# Maturing a Minibinder against a GGDEF Domain

The target is a GGDEF domain-containing protein from Oceanobacillus.

Target sequence: MTGVNNRIAFLRSLKNIEGTLDKKYILAIVDIDNFKKINDTWGHYSGDECIVQFSRVLKENSEKYTPYRYGGDEFCLIFQDIDLEEAEEICGRIQEQLNKVDIKKLPDLNLTTSIGMAVYIDEMEVSEWFGCADRALYQAKEVRNAIRVY

Starting design, the first parent: SVENPFTEERLREIVQRVAERYGASEEAAREVLAFLLRSSQRAAGLRSGAEQRAVVARIRRAAEESPLSDKAYRLAGAVRRQLLFPVLELELAQ

Predicted structure:
């Protein structure tokens, strides 16, 4: 996957943010909906193609906020110095563009994403910030194709 | 400090904490714990962050192949992501 930051870059960015008081940060954890069903129905080769297309859509639609891939199918965005409403709008456009993806061997697959977001609050440990966004993601996955904010 | 998260005691603590925080049922928590214990065998002694990350990847694959209930699958994903964060911290420190 080209054009996204790796797990090392992600953790280094979190360390640089921790304790910062002068800047506004928002974490968005982004997850592919129904990934098990995709793999069960069309196999892991097709699931890997979904990951490739997912990465592309994230990179192309995250404006200046280069996505991080911190695990096999774990992705996130870190927004800086924009408000929550604007960050949600970017995430919404990502969801809209993902819905337009046409994967050759997967007719009628509607690729969607669930997104959990959390604002960094001063003196928060980055692990707590991640947990807040992840809980929001957990809530988003109840409905799927949704954004939730902690 | 970063301790090996794959001991039975640590997995039980993490599952309980995530389930309580996220409002998941006790049934889902029990199912996820049993799944994690099966999926992380021989992981409790691993000290390398890279090896621990490989265990997290193994857990992800196992979840795709296991007959977990919907609620347990969703909670297992949350627990896996919570396991991954400290493993990444360890890998970076090494």
């Amino acid at each position: 996957m080209t054009g996204v930051n790796n797990r090392i870059a992600f953790l280094r960015s979190l360390k640089n943010i921790e304790g910062t008081l002068d800047k506004k940060y928002i974490l968005a954890i982004v997850d592919i909906d129904n990934f098990k069903k995709i793999n069960d129905t069309w196999g892991h080769y097709s699931g890997d193609e979904c990951i490739v297309q997912f990465s592309r859509v994230l990179k192309e639609n995250s404006e200046k906020y280069t996505p991080y891939r911190y695990g096999g199918d774990e992705f996130c965005l870190i927004f800086q110095d924009i408000d929550l409403e604007e960050a949600e709008e970017i995430c919404g456009r990502i969801q809209e563009q993902l819905n337009k993806v046409d994967i050759k061997k997967l007719p009628d697959l509607n690729l969607t994403t669930s997104i959990g977001m959390a604002v960094y609050i001063d003196e928060m440990e980055v692990s707590e910030w991640f947990g807040c966004a992840d809980r929001a993601l957990y809530q988003a996955k109840e409905v799927r194709n949704a954004i939730r904010v902690y | 400090s970063v301790e090996n998260p794959f001991t039975e005691e640590r997995l039980r603590e993490i599952v309980q904490r995530v389930a309580e925080r996220y409002g998941a049922s006790e049934e889902a928590a029990r199912e996820v714990l049993a799944f994690l214990l099966r999926s992380s065998q021989r992981a409790a002694g691993l000290r390398s962050g890279a090896e621990q990350r490989a265990v997290v990847a193994r857990i992800r694959r196992a979840a795709e192949e296991s007959p977990l209930s919907d609620k347990a699958y969703r909670l297992a994903g949350a627990v896996r992501r919570q396991l991954l964060f400290p493993v990444l911290e360890l890998e970076l420190a090494q």

Structures and binding outcomes here are all model predictions, not laboratory findings.

## S66T and E91Q

This mutant of the starting design carried two replacements, S66T in a loop and E91Q in the fourth helix. It underperformed the parent in silico by a wide margin, so the parent stayed. Glu91 had formed a salt bridge with the target's Arg7, whereas Gln91 only grazed target Ile8. Residue 66 made minimal contact either way. The loss of a negative charge beside Arg7 may explain much of the drop.

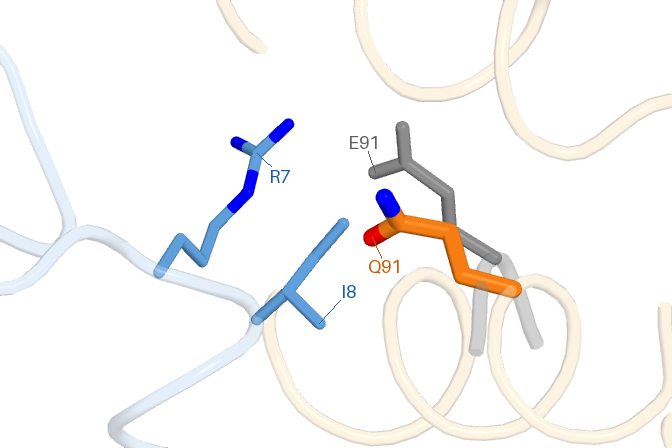
E91Q near target residues Arg7 and Ile8, with the old side chain in gray, the new one in orange and the target's residues in blue. Throughout, dashed lines are the polar contacts of just the one model drawn; the text goes by what most predictions agree on, which may be fewer bonds.

## A63D, E64D, E65Y and E91L

Three neighboring replacements in the third helix, A63D, E64D and E65Y, were joined by E91L in the fourth. Together they were predicted to be very harmful, and the parent was kept. In the parent, Glu64 packed against target Lys36 and its backbone hydrogen-bonded there. The mutant's pose was too uncertain to show new contacts. Leu91, being uncharged, could not keep the salt bridge to target Arg7, a likely part of the problem.

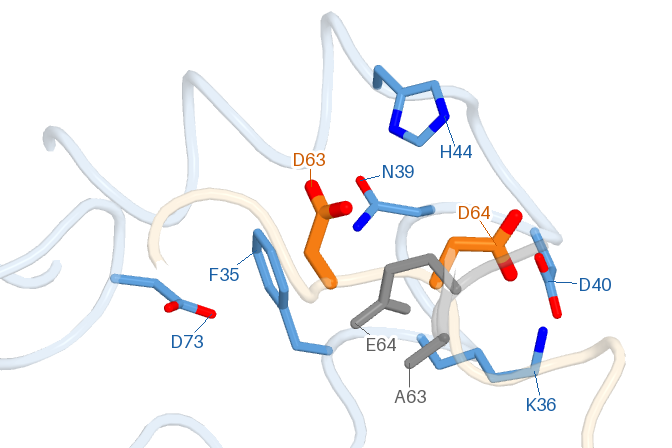
E64D and A63D, laid onto the parent's pose, near target residues Phe35, Lys36 and Asp73.

## A78L and R81Q

Both replacements lay in the fourth helix. The mutant came out far behind in the prediction, leaving the parent in place. Ala78 had packed on target Tyr138, while Arg81 had packed on target Glu74 and Asp134 and formed a salt bridge with Asp134. No trustworthy pose emerged for the mutant. Neutral Gln81 cannot form that salt bridge, which may have contributed, though A78L was not tested apart from it.

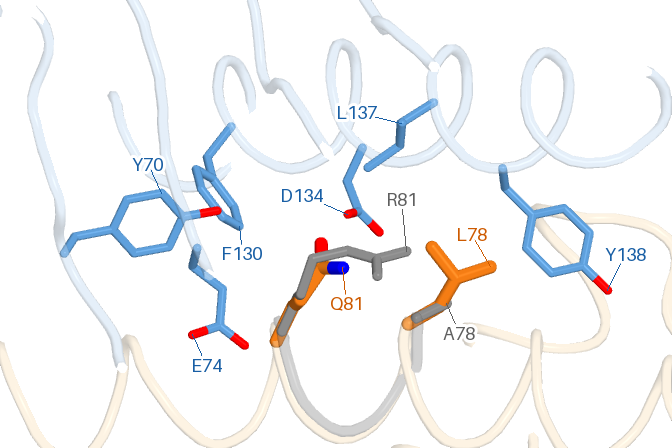
R81Q and A78L, laid onto the parent's pose, near target residues Glu74, Asp134 and Tyr138.

## E64K, E65D, L88M and E89T

This mutant paired E64K and E65D in the third helix with L88M and E89T in the fourth. It was predicted to diminish binding severely, and the parent was retained. Lys64 lost the backbone hydrogen bond to target Lys36 and packed on Phe35 instead. Met88 exchanged target Arg7 and Tyr70 for Leu11, and Thr89 lost Glu89's packing on Leu11. One plausible cause is repulsion between Lys64 and Lys36, both positively charged.

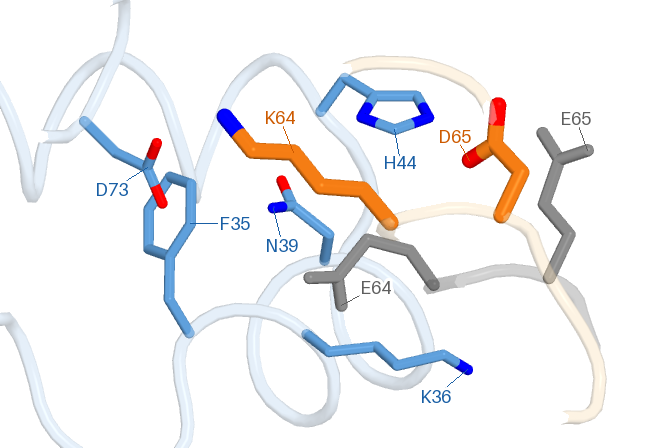
E64K and E65D near target residues Phe35, Lys36 and His44.

## E3P, Q82H, L84K and P86Q

E3P changed a loop residue, while Q82H, L84K and P86Q all fell in the fourth helix. The mutant outperformed the parent in silico by a clear margin and became the new parent. Lys84 kept Leu84's packing on target Tyr70 and added a side-chain hydrogen bond to that residue's backbone. Residues 3 and 86 had no steady target contact before or after, and His82 touched the target as lightly as Gln82. The new polar contact may have helped, but the four replacements were not separated.

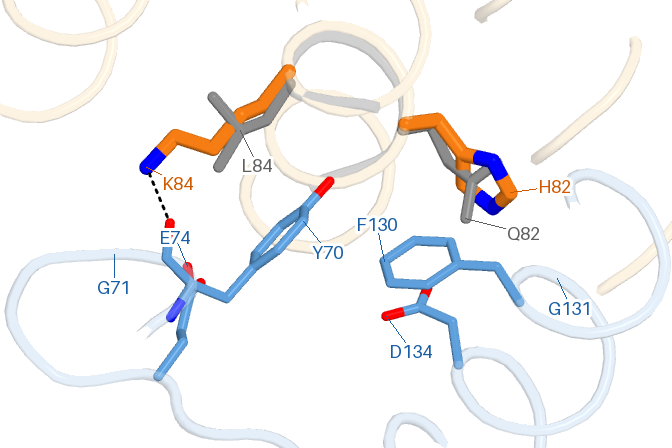
L84K and Q82H near target residues Tyr70, Glu74 and Asp134.

## Y22R, F85K, L88R and L92A

Y22R altered the first helix; F85K, L88R and L92A altered the fourth. This combination was predicted to destabilize the complex greatly, so the parent remained. Phe85 had packed among target Leu11, Leu14, Val126, Ser127 and Phe130, and Tyr22 had hydrogen-bonded to Asp134 and to the backbone of Arg135. The mutant's placement could not be modelled reliably. Putting charged Lys85 into a largely greasy pocket probably carried a cost.

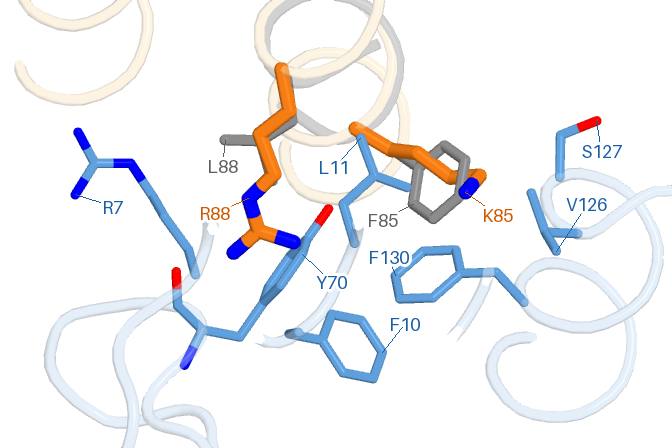
F85K and L88R, laid onto the parent's pose, near target residues Arg7, Leu11 and Phe130.

## P5L and E64D

The two replacements here were P5L in a loop and E64D in the third helix. The mutant was predicted to boost binding clearly, and it took over as parent. Asp64 kept both the packing on target Lys36 and the backbone hydrogen bond to it, while residue 5 had no steady contact in either design. Elsewhere, binder Arg53 now packed on target Arg7, and Arg81 on Asp134. These contacts do not reveal which replacement helped, or why.

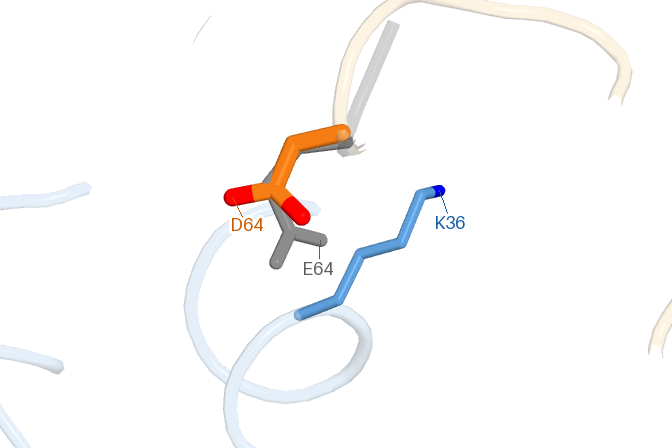
E64D near target residue Lys36.

## R21Y, D64S, F85M and L92I

Replacements fell in three helices: R21Y in the first, D64S in the third, F85M and L92I in the fourth. The mutant came out far behind in the prediction and was set aside. Tyr21 kept its backbone hydrogen bond to target Arg135 and gained one to Tyr150, but Tyr22 lost its bond to Arg135's backbone. Met85 kept Phe130 but gave up Leu11, Leu14, Val126 and Ser127. Met's lack of an aromatic ring may have left that pocket poorly filled.

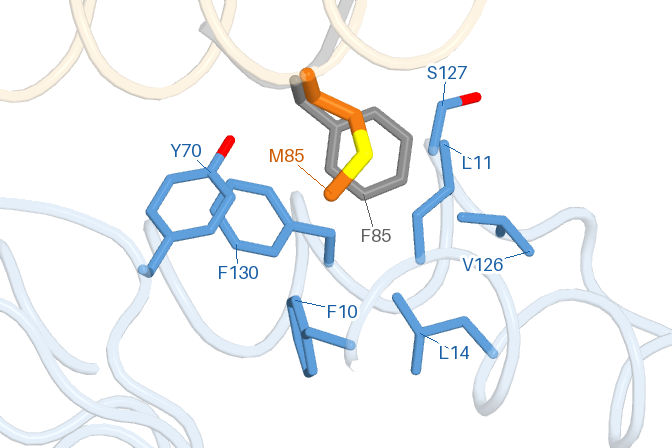
F85M near target residues Leu11, Leu14, Val126 and Phe130.

## A24Q, D64S, R74L and R80Y

Here A24Q sat in a loop, D64S in the third helix, and R74L and R80Y in the fourth. The mutant underperformed the parent in silico, by a plain margin rather than an extreme one, and was not carried forward. Gln24 gained a hydrogen bond to target Tyr138, and Ser64 preserved Asp64's contacts with Lys36. Leu74 lost Arg74's hydrogen bond to the backbone of Tyr138 and its packing on Glu142, touching Lys141 instead. With gains and losses mixed, the contacts do not settle the cause.

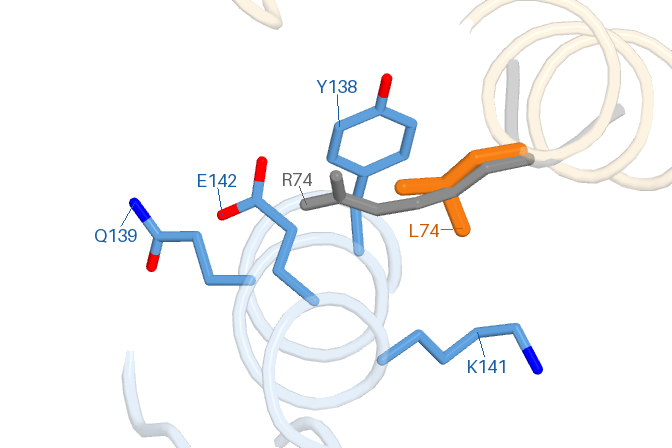
R74L near target residues Tyr138, Lys141 and Glu142.

## P3E, H82Q, K84L and Q86P

These replacements restored the starting design's residues at four positions: P3E in the loop, and H82Q, K84L and Q86P in the fourth helix. The result was predicted to be strongly harmful, and the parent stood. In that parent, Lys84 packed on target Tyr70 and formed a salt bridge with Glu74; Leu84 kept only the packing. Arg81 also lost its contacts with Tyr70 and its packing on Glu74. Uncharged Leu84 cannot pair with Glu74, which fits the decline.

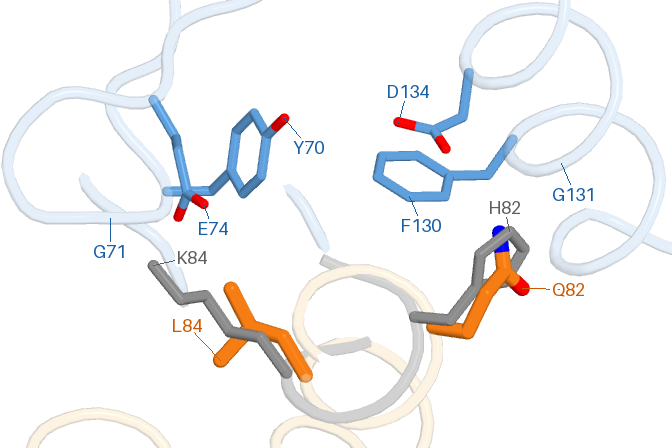
K84L and H82Q near target residues Tyr70, Glu74 and Asp134.

## Y22F, R53A, K84F and E91F

Y22F lay in the first helix, R53A in the third, and K84F and E91F in the fourth. Binding was predicted to diminish drastically, and the parent held its place. The parent's Arg53 packed on target Arg7 despite their like charges, while Lys84 and Glu91 held salt bridges to Glu74 and Arg7. The mutant gave no dependable pose. Phe, being uncharged, could replace neither salt bridge, a reasonable partial explanation.

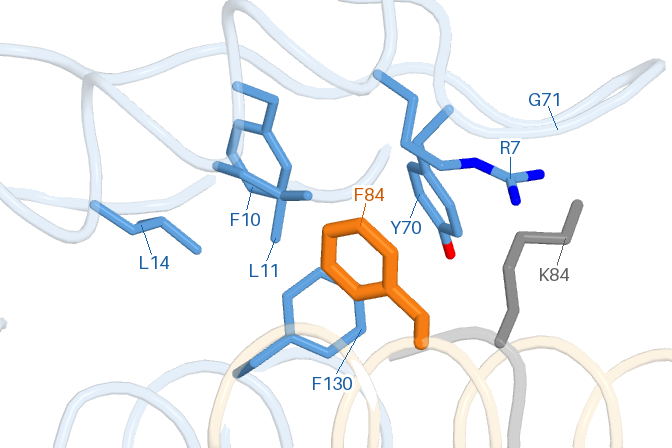
K84F near target residues Leu11, Tyr70 and Phe130.

## R60K, R74V, F85Y and L88M

R60K altered the third helix, and R74V, F85Y and L88M the fourth. The set was predicted to be harmless, roughly matching the parent, which was kept. Lys60 maintained Arg60's salt bridge with target Asp73. Tyr85 lost Val126 but gained a hydrogen bond to the backbone of Ser127, and Met88 added Leu11. Val74 lost Arg74's hydrogen bond to Tyr138's backbone. Tyr85 is still aromatic, which may be why the pocket tolerated it.

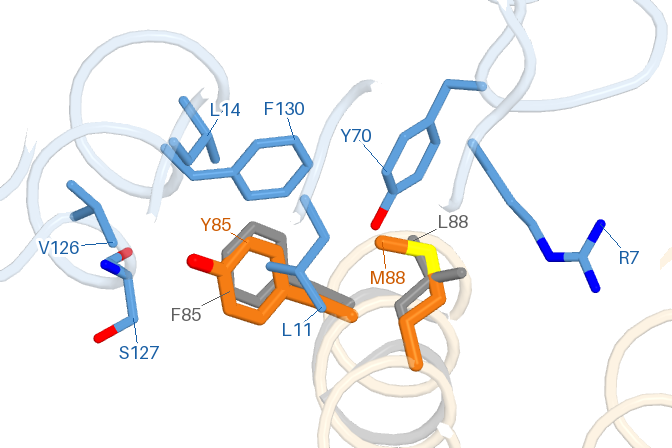
F85Y and L88M near target residues Leu11, Tyr70, Ser127 and Phe130.

## D64S, R74E, R81Y and F85V

D64S belonged to the third helix; R74E, R81Y and F85V belonged to the fourth. The mutant was predicted to destabilize the complex greatly, leaving the parent unchanged. Arg81 had formed salt bridges with target Glu74 and Asp134, and Phe85 had filled its pocket. The mutant's own contacts could not be read with confidence. Tyr81 lacks the positive charge those two acids had been paired with, a probable contributor.

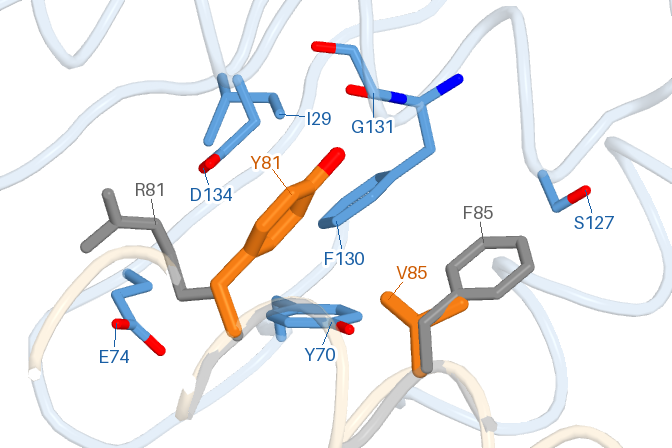
R81Y and F85V, laid onto the parent's pose, near target residues Tyr70, Glu74, Phe130 and Asp134.

## R74K, L75I, R81F and E91K

All four replacements were in the fourth helix. The mutant underperformed the parent in silico by a large margin and went no further. Arg81's salt bridges and Glu91's pairing with target Arg7 were both at stake, while Leu75 had only brushed Tyr138. The model settled on no convincing pose. Lys91 would set a positive charge near positive Arg7, a likely source of repulsion.

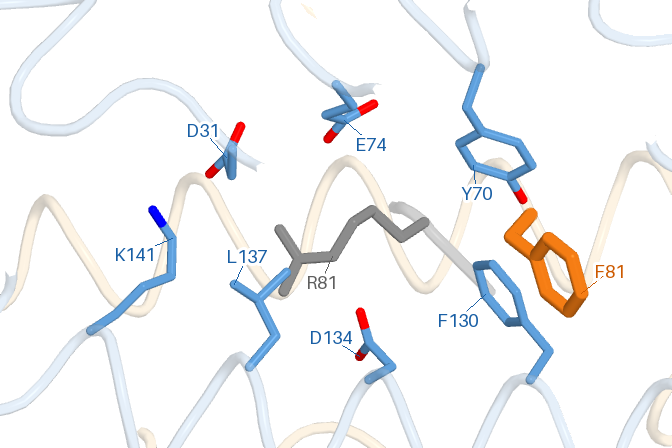
R81F, laid onto the parent's pose, near target residues Tyr70, Glu74 and Asp134.

## Y22M, R74H, R81H and K84A

Y22M changed the first helix, and R74H, R81H and K84A the fourth. The mutant came out far behind in the prediction, so the parent continued. The parent's Arg81 and Lys84 both had salt bridges to target Glu74, and Tyr22 hydrogen-bonded to Asp134. How the mutant would sit remained unclear. Ala84 is short and uncharged, so losing Lys84's salt bridge may be part of the explanation.

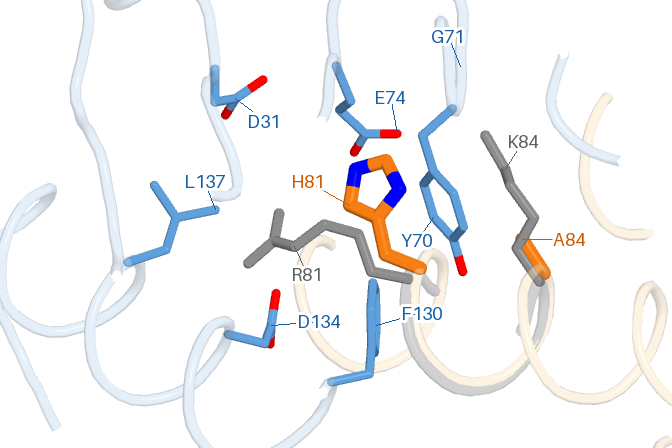
R81H and K84A, laid onto the parent's pose, near target residues Tyr70, Glu74 and Asp134.

## Y22W, R74V, A78L and E91Q

Y22W was in the first helix, with R74V, A78L and E91Q in the fourth. This was predicted to be a severely harmful combination, and the parent was retained. Tyr22 had packed on target Asp134, Arg135 and Tyr138, whereas Ala78 had only light contact with Asp134 and Tyr138. The mutant's pose was not credible enough to interpret. As in the earlier E91Q mutant, the missing charge opposite Arg7 may have hurt.

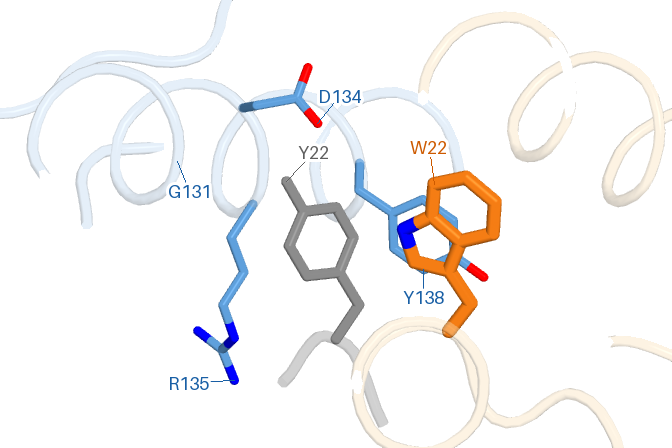
Y22W, laid onto the parent's pose, near target residues Asp134, Arg135 and Tyr138.

## R21Y, Y22M, F85Y and L92Q

R21Y and Y22M were adjacent in the first helix; F85Y and L92Q were in the fourth. Binding was predicted to diminish sharply, and the parent was not displaced. Arg21 had packed on target Gly131, Tyr22 had hydrogen-bonded to Asp134, and Leu92 had packed on Leu11 and Arg12. No reliable arrangement was found for the mutant. Met22 lacks Tyr's hydroxyl group, so the lost hydrogen bonding may have contributed.

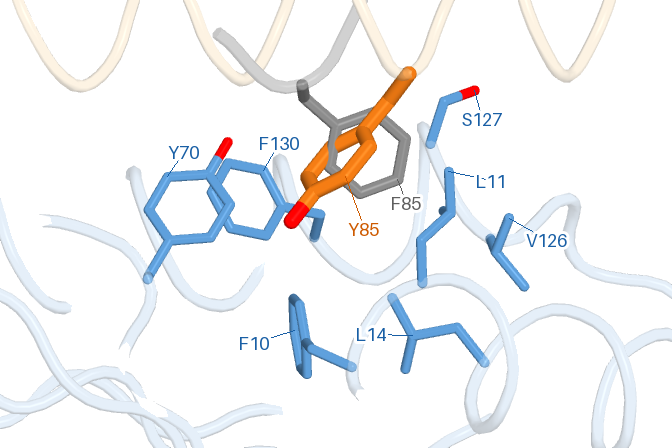
F85Y, laid onto the parent's pose, near target residues Leu11, Val126, Ser127 and Phe130.

## The final design

The overall best was the P5L and E64D mutant, which also carried E3P, Q82H, L84K and P86Q. It was predicted to bind far better than the starting design, with a confidently modelled interface.

Final design: SVPNLFTEERLREIVQRVAERYGASEEAAREVLAFLLRSSQRAAGLRSGAEQRAVVARIRRAADESPLSDKAYRLAGAVRRHLKFQVLELELAQ

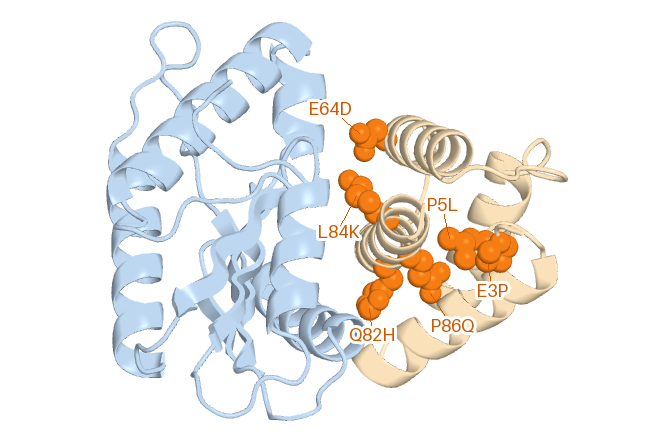
The whole final complex, with the target in pale blue, the binder in pale orange, and the side chains that differ from the start as orange spheres.

## What this target wants from a binder

The predictions favor a greasy anchor flanked by well-placed charges. At position 85, an aromatic side chain suits the pocket formed by target Leu11, Leu14, Val126, Ser127 and Phe130. Phe served throughout, and Tyr was harmless in one mutant; those with Lys, Met or Val fared far worse, always alongside other replacements. Leu92 is best left alone on present evidence.

Charge should complement the target. A negative Glu91 suits Arg7, and every mutant that replaced it did far worse. Positive Arg81 and Lys84 suit the acidic area around Glu74 and Asp134, and losing either charge always accompanied a large drop. Tyr22, which hydrogen-bonds to Asp134 and to Arg135's backbone, was never replaced without a similar drop. None of these positions was tested alone, so their individual weight is uncertain.

Near Lys36, Asp64 is the favored choice, and Lys is best avoided. Position 74 looks more forgiving: Val was harmless in one combination, though other sets that changed Arg74 did worse. Lys can stand in for Arg60, keeping the salt bridge to Asp73. Above all, the predictions advise against uncharged residues opposite Arg7 or Glu74, and against charge in the greasy pocket.